Engineer: The surface this antibody Fv covers is mostly helical, with neighbouring strands and loops, and belongs to the chloroplastic ATP synthase epsilon chain of Bigelowiella natans.

The target sequence: MKLKVKIAIPGKVVWENEVDEVNIQTTTGKIGILPNHAPIIATVETSVLRMKSDESQNPILMVISDGYLSLEKNSIFIATDRCILEDNINASKLEEDYKTALERYNNAEKPGKKYIANKALKRINACYEILSYRNND

The starting Fv: VH: QVELVQSGAEVKKPGESLKISCKGSGYTFTNYAIGWVRQAPGKGLEWMGIIILVVSVTRYSPSFQGQVTISADKSISTAYLQWSSLKASDTAMYYCARIHLENLNLKADYWGQGTLVTVSS VL: DIALTQPASVSGSPGQSITISCTGTSSDSLKGDSVSWYQQHPGKAPKLMIYEVSKRPSGVSNRFSGSKSGNTASLTISGLQAEDEADYYCSSSDSVLMIIVFGGGTKLTVL

Predicted structure:
């Protein structure tokens, strides 16, 4: 029995496949999902989404932004405003983008601008987390 | 087994430079970060900063930004903490720690033995 | 602007349970599951005892447990032993700045 996972940004499904395990950060903590898990509705945080397939030694990694997750009958739907697949991480620009986002974060006078900058910083840090894993033996 | 071995104790005068080291073994060095922690005599732990080894990116605690330099030589699995001009207030024990980054959480799971730095006239 | 507050000292007798608290000074100080606890014996390096609020590393006794409620984390040591006499530090991660913030530490005395 497998989990059917669909990940969407506004107006578009950007990833869809079957996996054996999903690990994701929610606002109430990290959750691990296996087949036949009880229904879930959760708010997800900007972080690394980790998925495993029994057919592969290597996990599937991507950065997701804030959004939500729903699970019912082994079907997982993740809606997020940003999804960065591991292969699309542009390592050469990460530090430049981090410094720009940090400046915006420190200078933000309104909660909304600070929230946007906060998400950008977390996405960049999640990219660094994936790069560290990708260089594992 | 994971081990972090730090360079030996130092006795220095104000104004002198210093570079102390932390060598990691028993694991793939670049898969983790190295953090540096200060502990003044009789005081608590203070976070100084981190180096993310795979990309050689540093992040400093605000109170240490511009006060020290964190660096690494990945070819010999060694991280460094460096002062250009020591002050008497830099007298402290300095620990390195292996930092695991997961889900944007940092944990210091293995620690070096510490390097005592004494700065006095 | 994050600080973590711990009591300066706690004490207990062998066999008792004790709890050490760690309270953030802002509403975001202990958000999520970033809380860790470190034990430090005199003259020794710190040792990680608890991470992600309540998880124990391999080799750490199940007498050590962690919890969090609101902006306060707790370390509980059951079956107190003389060897538990040490300083205990809580910490939280700042995921934006990628730094660790330590509490001021709590000296545990075993009577």
């Amino acid at each position: 029995m497998k989990l059917k996972v669909k990940i969407a940004i506004p107006g578009k499904v950007v990833w869809e496949n079957e996996v054996d395990e999903v690990n994701i950060q929610t606002t109430t903590g990290k959750i691990g999902i296996l087949p036949n898990h009880a229904p879930i509705i959760a708010t997800v945080e900007t972080s690394v989404l980790r998925m495993k397939s029994d057919e592969s030694q290597n996990p599937i990694l991507m950065v997701i932004s804030d959004g939500y997750l729903s699970l019912e009958k082994n079907s997982i739907f993740i809606a997020t405003d940003r999804c960065i697949l591991e292969d699309n991480i542009n390592a050469s620009k990460l530090e430049e983008d981090y410094k720009t986002a940090l400046e915006r974060y420190n200078n933000a006078e309104k909660p909304g601008k600070k929230y946007i900058a906060n998400k950008a910083l977390k996405r960049i840090n999640a990219c660094y987390e994936i790069l560290s894993y990708r260089n594992n033996d | 087994q994971v081990e972090l071995v730090q360079s030996g104790a130092e006795v220095k005068k104000p104004g002198e430079s210093l570079k102390i080291s932390c060598k990691g073994s028993g694991y793939t060095f670049t898969n983790y970060a190295i953090g540096w922690v200060r502990q003044a005599p009789g005081k608590g732990l203070e976070w100084m900063g981190i180096i993310i080894l795979v990309v050689s990116v540093t992040r400093y605690s605000p109170s240490f930004q511009g006060q020290v330099t964190i660096s690494a030589d990945k070819s010999i699995s060694t991280a460094y903490l460096q002062w250009s001009s020591l002050k008497a207030s830099d007298t402290a024990m300095y620990y390195c720690a292996r930092i695991h980054l997961e889900n944007l959480n940092l944990k210091a799971d293995y620690w070096g033995q510490g390097t005592l730095v004494t700065v006095s006239s | 602007d994050i600080a973590l507050t711990q009591p300066a000292s706690v004490s207990g007798s062998p066999g008792q349970s004790i709890t050490i608290s760690c309270t953030g000074t802002s509403s975001d100080s202990l958000k999520g599951d970033s809380v860790s606890w470190y034990q430090q014996h005199p003259g020794k390096a710190p040792k990680l005892m608890i991470y992600e609020v309540s998880k124990r590393p391999s080799g750490v006794s199940n007498r050590f447990s962690g919890s969090k409620s609101g902006n306060t984390a707790s370390l509980t040591i059951s079956g107190l032993q003389a060897e538990d006499e040490a300083d205990y530090y809580c910490s939280s991660s700042d995921s934006v700045l990628m730094i660790i913030v330590f509490g001021g530490g709590t000296k545990l005395t075993v009577l």

Analyst: All the structures and binding effects we discuss are predicted by computation, not measured. Numbering is sequential along each chain rather than following an antibody scheme. Binder residues are marked heavy-chain or light-chain, and unmarked ones are the target's. Each trial is compared with the parent sequence, the best design so far.

Engineer: What does heavy-chain E102->Y do in CDR-H3?

Analyst: Predicted binding is about unchanged, so the parent sequence stays. Glutamate forms a salt bridge with the target's K30. Tyrosine instead rests against K30 and hydrogen-bonds to R50, which may be an even trade.

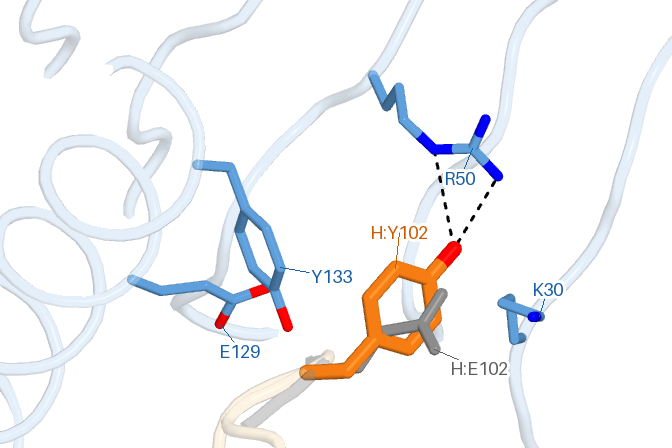
Heavy-chain E102->Y, with the old side chain gray, the new one orange, and target K30, R50, E129 and Y133 blue. These views use one predicted model apiece and draw its polar contacts as dashes; the text goes by what most predictions agree on, which may be fewer bonds.

Engineer: And heavy-chain E102->R?

Analyst: Predicted binding is much the same, and the mutation is not kept. The salt bridge gives way to a positive charge near K30 and R50. That looks unfavorable, so these contacts don't explain the tolerance, though new hydrogen bonds to N135 elsewhere may compensate.

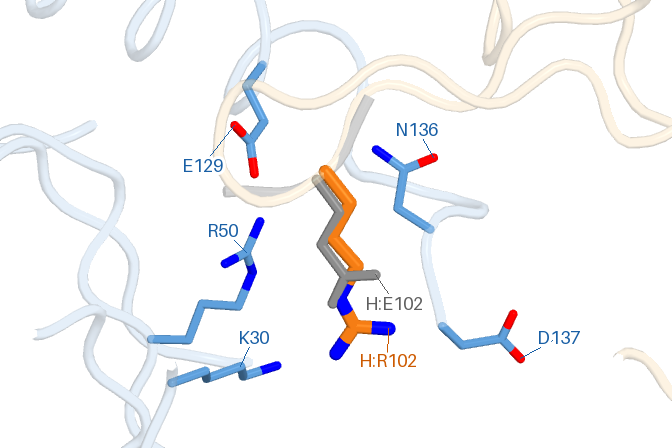
Heavy-chain E102->R with target K30, R50 and E129.

Engineer: What about heavy-chain L101->K, next door?

Analyst: It is expected to reduce affinity sharply. Leucine lies against E129, whereas the lysine variant has no reliably placed complex. There are no new contacts to interpret, but a nearby glutamate evidently doesn't guarantee that lysine fits.

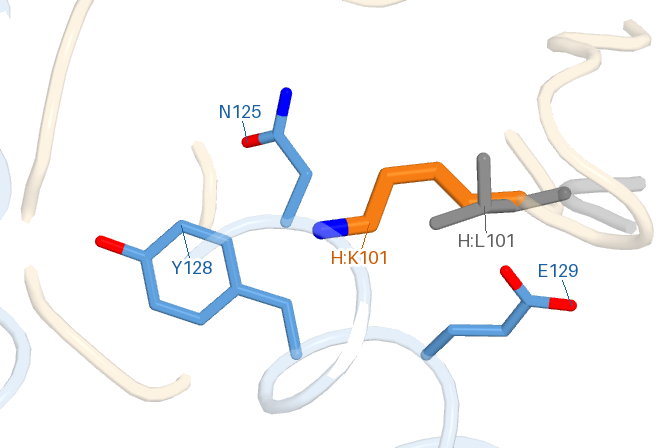
Heavy-chain L101->K with target N125, Y128 and E129.

Engineer: How does heavy-chain N31->L fare in CDR-H1?

Analyst: Predicted binding is greatly reduced. Asparagine hydrogen-bonds to the side chain and backbone of N136, which leucine's side chain cannot do. That loss is a plausible cause, though the variant's placement is too uncertain to tell.

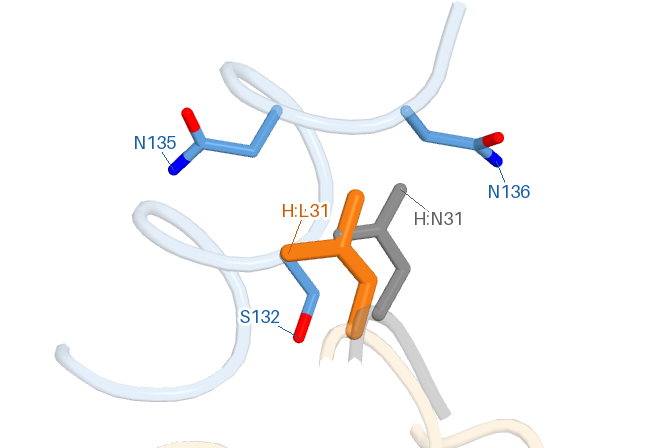
Heavy-chain N31->L near target S132, N135 and N136, with the old binder overlaid on the new pose.

Engineer: Back in CDR-H3, what follows from heavy-chain N103->K?

Analyst: A large drop in predicted binding. The position keeps its backbone hydrogen bond to E129, but heavy-chain L104 loses its own, along with its contact with A126. Lysine may be unwelcome near the positive K30 and R50, unsettling the loop.

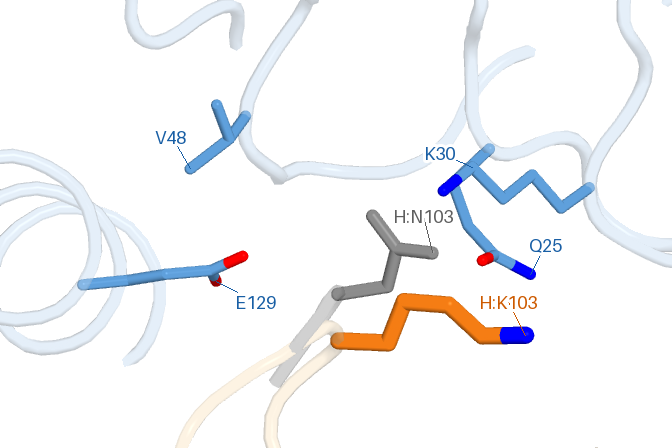
Heavy-chain N103->K with target Q25, K30, V48 and E129.

Engineer: And heavy-chain L104->Q?

Analyst: Predicted binding is reduced. Leucine nestles against K122, N125 and A126 while its backbone bonds to E129. Glutamine exchanges all that for a hydrogen bond to the T46 backbone, and the heavy-chain E102 salt bridge also goes. This helical patch seems to prefer nonpolar packing.

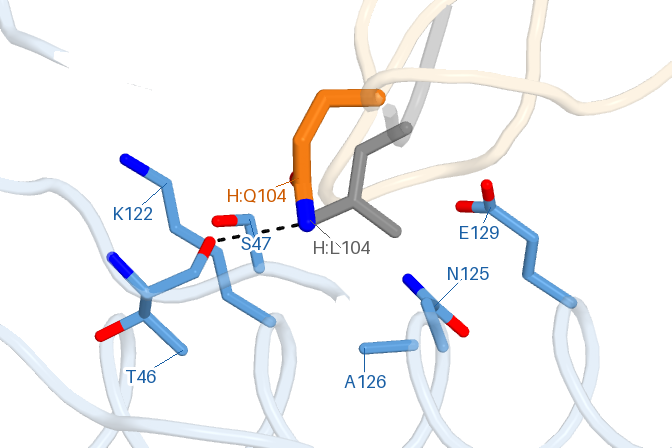
Heavy-chain L104->Q with target T46, K122, N125, A126 and E129.

Engineer: What happens with heavy-chain L101->M?

Analyst: It is expected to enhance affinity slightly, and this variant becomes the parent sequence. Methionine lies against E129 as leucine does, and heavy-chain T30 gains a hydrogen bond to N135. A flexible, unbranched side chain may settle more comfortably here.

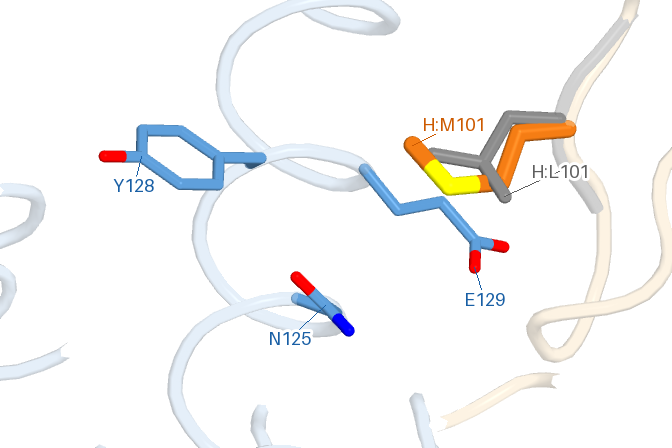
Heavy-chain L101->M with target N125, Y128 and E129.

Engineer: How about heavy-chain L104->W?

Analyst: Predicted binding is strongly reduced. Tryptophan retains leucine's packing partners and reaches T46 and S47, but loses the backbone bond to E129. Heavy-chain V54 also leaves L131 and S132. Like glutamine, tryptophan bonds to the T46 backbone, apparently a poor replacement for the E129 link.

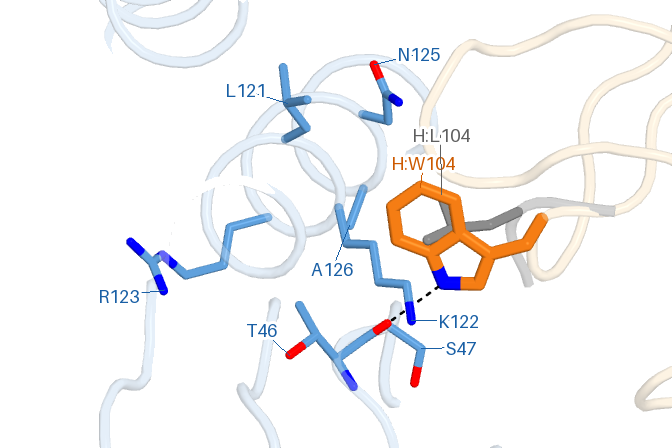
Heavy-chain L104->W with target T46, S47, K122, N125 and A126.

Engineer: In CDR-H2, what does heavy-chain R59->L do?

Analyst: That mutation is expected to reduce affinity greatly. Arginine forms a salt bridge with E95 and leans on Y98. Leucine touches Y98 and L102 but cannot pair with the acid, and the binder shifts. The charge pair probably helps hold the Fv in position.

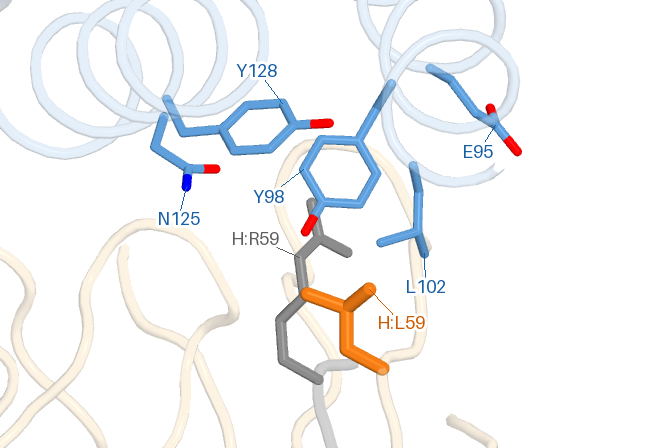
Heavy-chain R59->L with target E95, Y98 and L102.

Engineer: And nearby, heavy-chain V57->W?

Analyst: Predicted binding falls steeply. Valine sits against E95 and Y128. Tryptophan hydrogen-bonds to E95 and spreads over Y98 and K99, while heavy-chain R59 loses both E95 and Y98. The large ring appears to displace its neighbour.

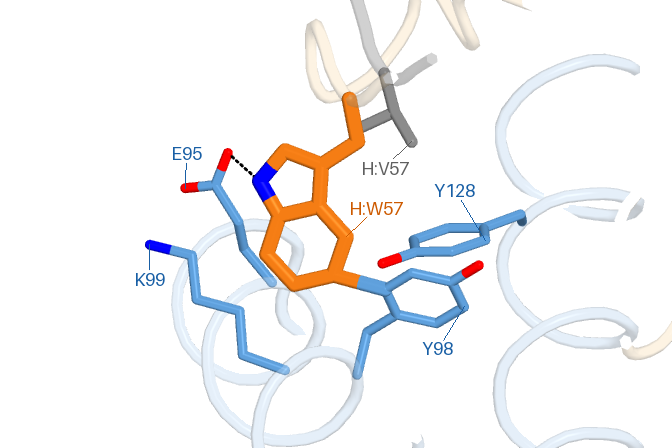
Heavy-chain V57->W with target E95, Y98, K99 and Y128.

Engineer: What comes of heavy-chain M101->F?

Analyst: Predicted binding is reduced. Phenylalanine keeps methionine's contact with E129 and also lies against Y128, while heavy-chain V57 loses E95. The contacts give no clear cause, although a rigid ring may fit less well than an aliphatic chain.

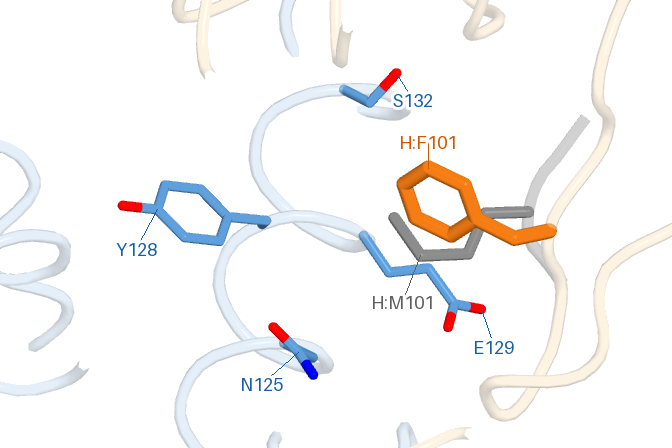
Heavy-chain M101->F with target N125, Y128, E129 and S132.

Engineer: What about heavy-chain N31->S?

Analyst: Predicted binding is slightly improved, and serine joins heavy-chain M101 in the parent sequence. Going into this trial, the asparagine only grazes S132, N135 and N136. Serine hydrogen-bonds to the N135 backbone. Taken with the leucine result, that suggests a small polar residue suits the target's tail.

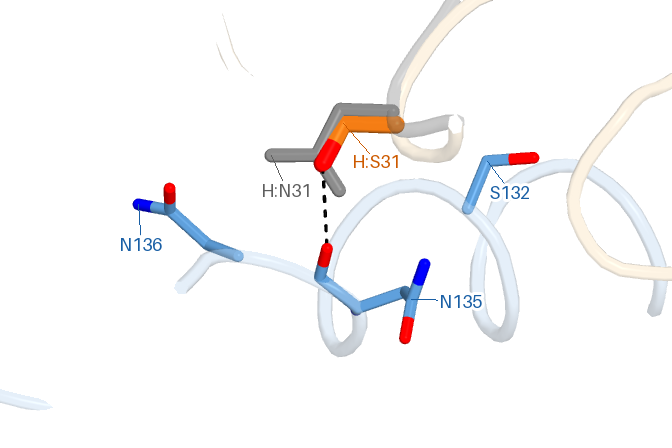
Heavy-chain N31->S with target S132, N135 and N136.

Engineer: How does the pair heavy-chain E102->W / light-chain M98->T fare?

Analyst: Together they are expected to reduce affinity. Tryptophan trades the K30 salt bridge for contact with V48 and E129. In CDR-L3, methionine rests on N125, whereas threonine merely brushes it and Y98. Packing elsewhere on N125, Y128 and E129 is lost too, but neither mutation can be blamed alone.

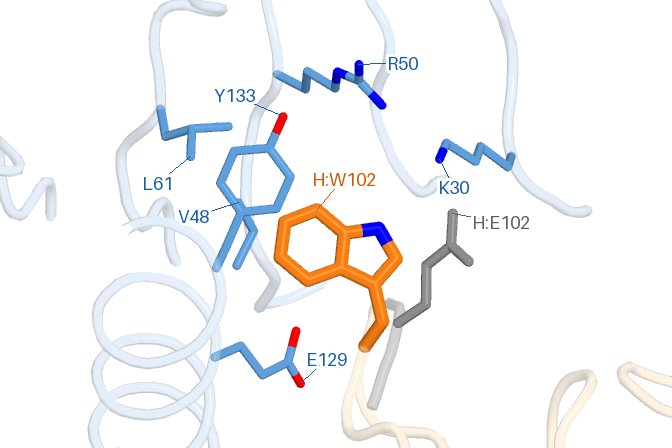
Heavy-chain E102->W with target K30, V48, R50 and E129.

Engineer: What does heavy-chain E102->R do on the present parent sequence?

Analyst: Here predicted binding is reduced. Arginine again replaces the salt bridge with like charges near K30 and R50, now touching R50, and heavy-chain M101 loses E129. Since the same mutation is roughly neutral in the starting design, its cost seems to depend on the surrounding sequence.

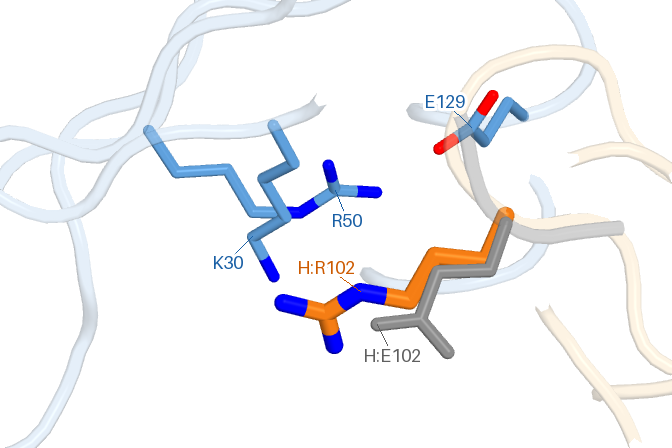
Heavy-chain E102->R beside target K30, R50 and E129.

Engineer: In CDR-H1, what about heavy-chain T30->L?

Analyst: Predicted binding is essentially unchanged, and threonine stays. Its hydrogen bond to N135 gives way to a glancing leucine contact. Heavy-chain S31 and Y32 gain contacts with N135 and N136, respectively, perhaps making up the difference.

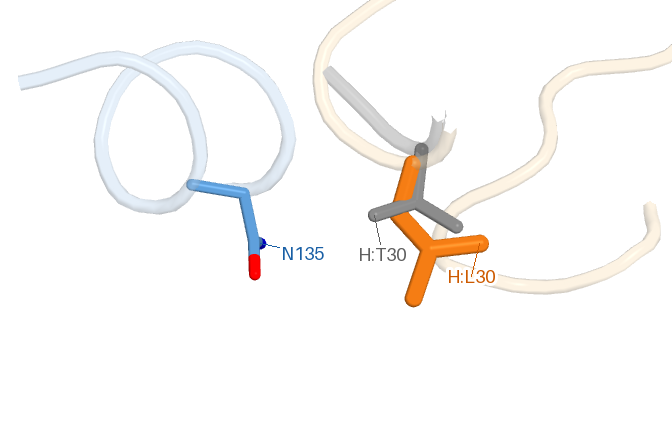
Heavy-chain T30->L with target N135.

Engineer: And heavy-chain T30->H?

Analyst: Histidine is expected to reduce affinity. Where threonine bonds to N135, histidine touches both N135 and D137 and hydrogen-bonds to their side chains and backbones. These richer contacts don't account for the decline.

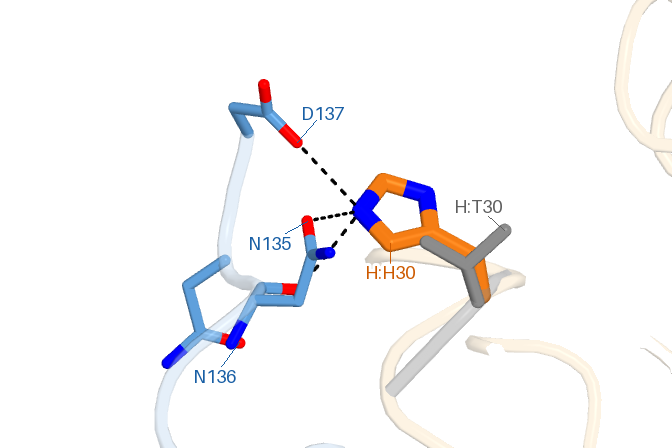
Heavy-chain T30->H with target N135, N136 and D137.

Engineer: What happens with heavy-chain N103->D / light-chain M98->L?

Analyst: Predicted binding is improved, and both enter the parent sequence. Aspartate keeps the backbone bond to E129 and adds salt bridges with K30 and R50, despite sitting near E129's negative charge. Leucine preserves methionine's contact with N125. Charge pairing is a plausible reason, consistent with the lysine result at heavy-chain 103, but this trial doesn't separate the two mutations.

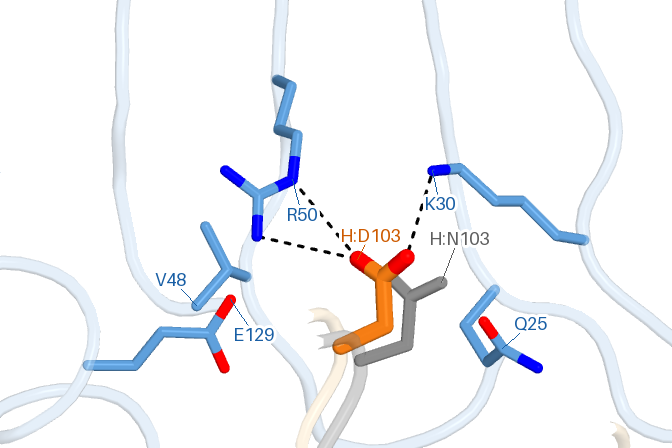
Heavy-chain N103->D with target K30, R50 and E129.

Engineer: How about heavy-chain A33->F?

Analyst: It is expected to enhance affinity slightly and is carried forward. Alanine makes no consistent target contact, and phenylalanine only skims S132. Some contacts with Y128 and N135 disappear elsewhere, so the small gain has no evident explanation at the interface.

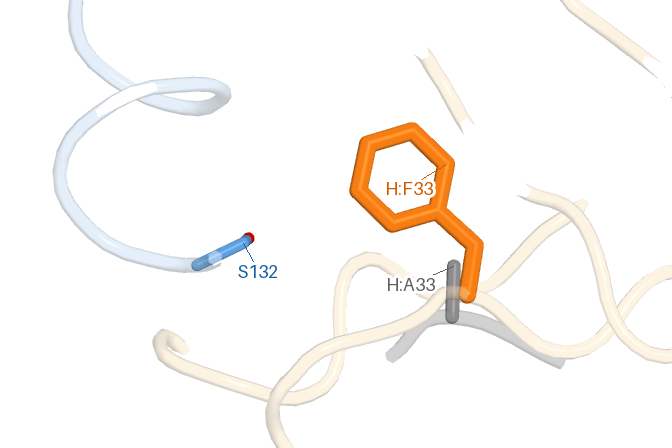
Heavy-chain A33->F with target S132.

Engineer: Which variant ranks highest overall?

Analyst: The one with heavy-chain N31->S / A33->F / L101->M / N103->D and light-chain M98->L. Its predicted binding is greatly improved over the start, and its interface is modelled with confidence.

Its sequence: VH: QVELVQSGAEVKKPGESLKISCKGSGYTFTSYFIGWVRQAPGKGLEWMGIIILVVSVTRYSPSFQGQVTISADKSISTAYLQWSSLKASDTAMYYCARIHMEDLNLKADYWGQGTLVTVSS VL: DIALTQPASVSGSPGQSITISCTGTSSDSLKGDSVSWYQQHPGKAPKLMIYEVSKRPSGVSNRFSGSKSGNTASLTISGLQAEDEADYYCSSSDSVLLIIVFGGGTKLTVL

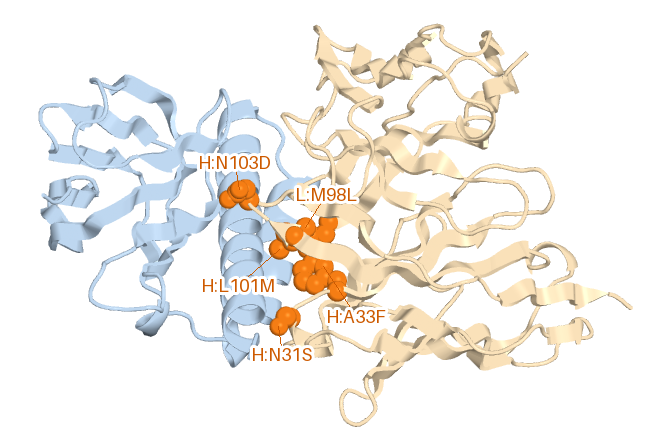
The whole final complex, with the target pale blue, the binder pale orange, and side chains that differ from the start as orange spheres.

Engineer: So what does this target want from a binder?

Analyst: The predictions favor moderately sized nonpolar side chains along the helix running through L121 to N135. Heavy-chain M101 and L104 cover it together with heavy-chain I52, V54 and V55 and light-chain V96 and L98. Backbone hydrogen bonds tie CDR-H3 to E129 and CDR-L3 to N125.

Beside that helix, they favor complementary charges: heavy-chain R59 against E95, and acidic heavy-chain E102 and D103 facing K30, although tyrosine is tolerated at heavy-chain 102 in the starting design. At the target's tail, they favor a small hydrogen-bonding residue at heavy-chain 31, with a slight, unexplained preference for phenylalanine at heavy-chain 33.

They disfavor lysine at heavy-chain 101 or 103, leucine at heavy-chain 31 or 59, glutamine at heavy-chain 104 and histidine at heavy-chain 30. They also disfavor large aromatic rings at heavy-chain 57, 101 and 104, where touching more of the target comes with lost contacts elsewhere and weaker predicted binding.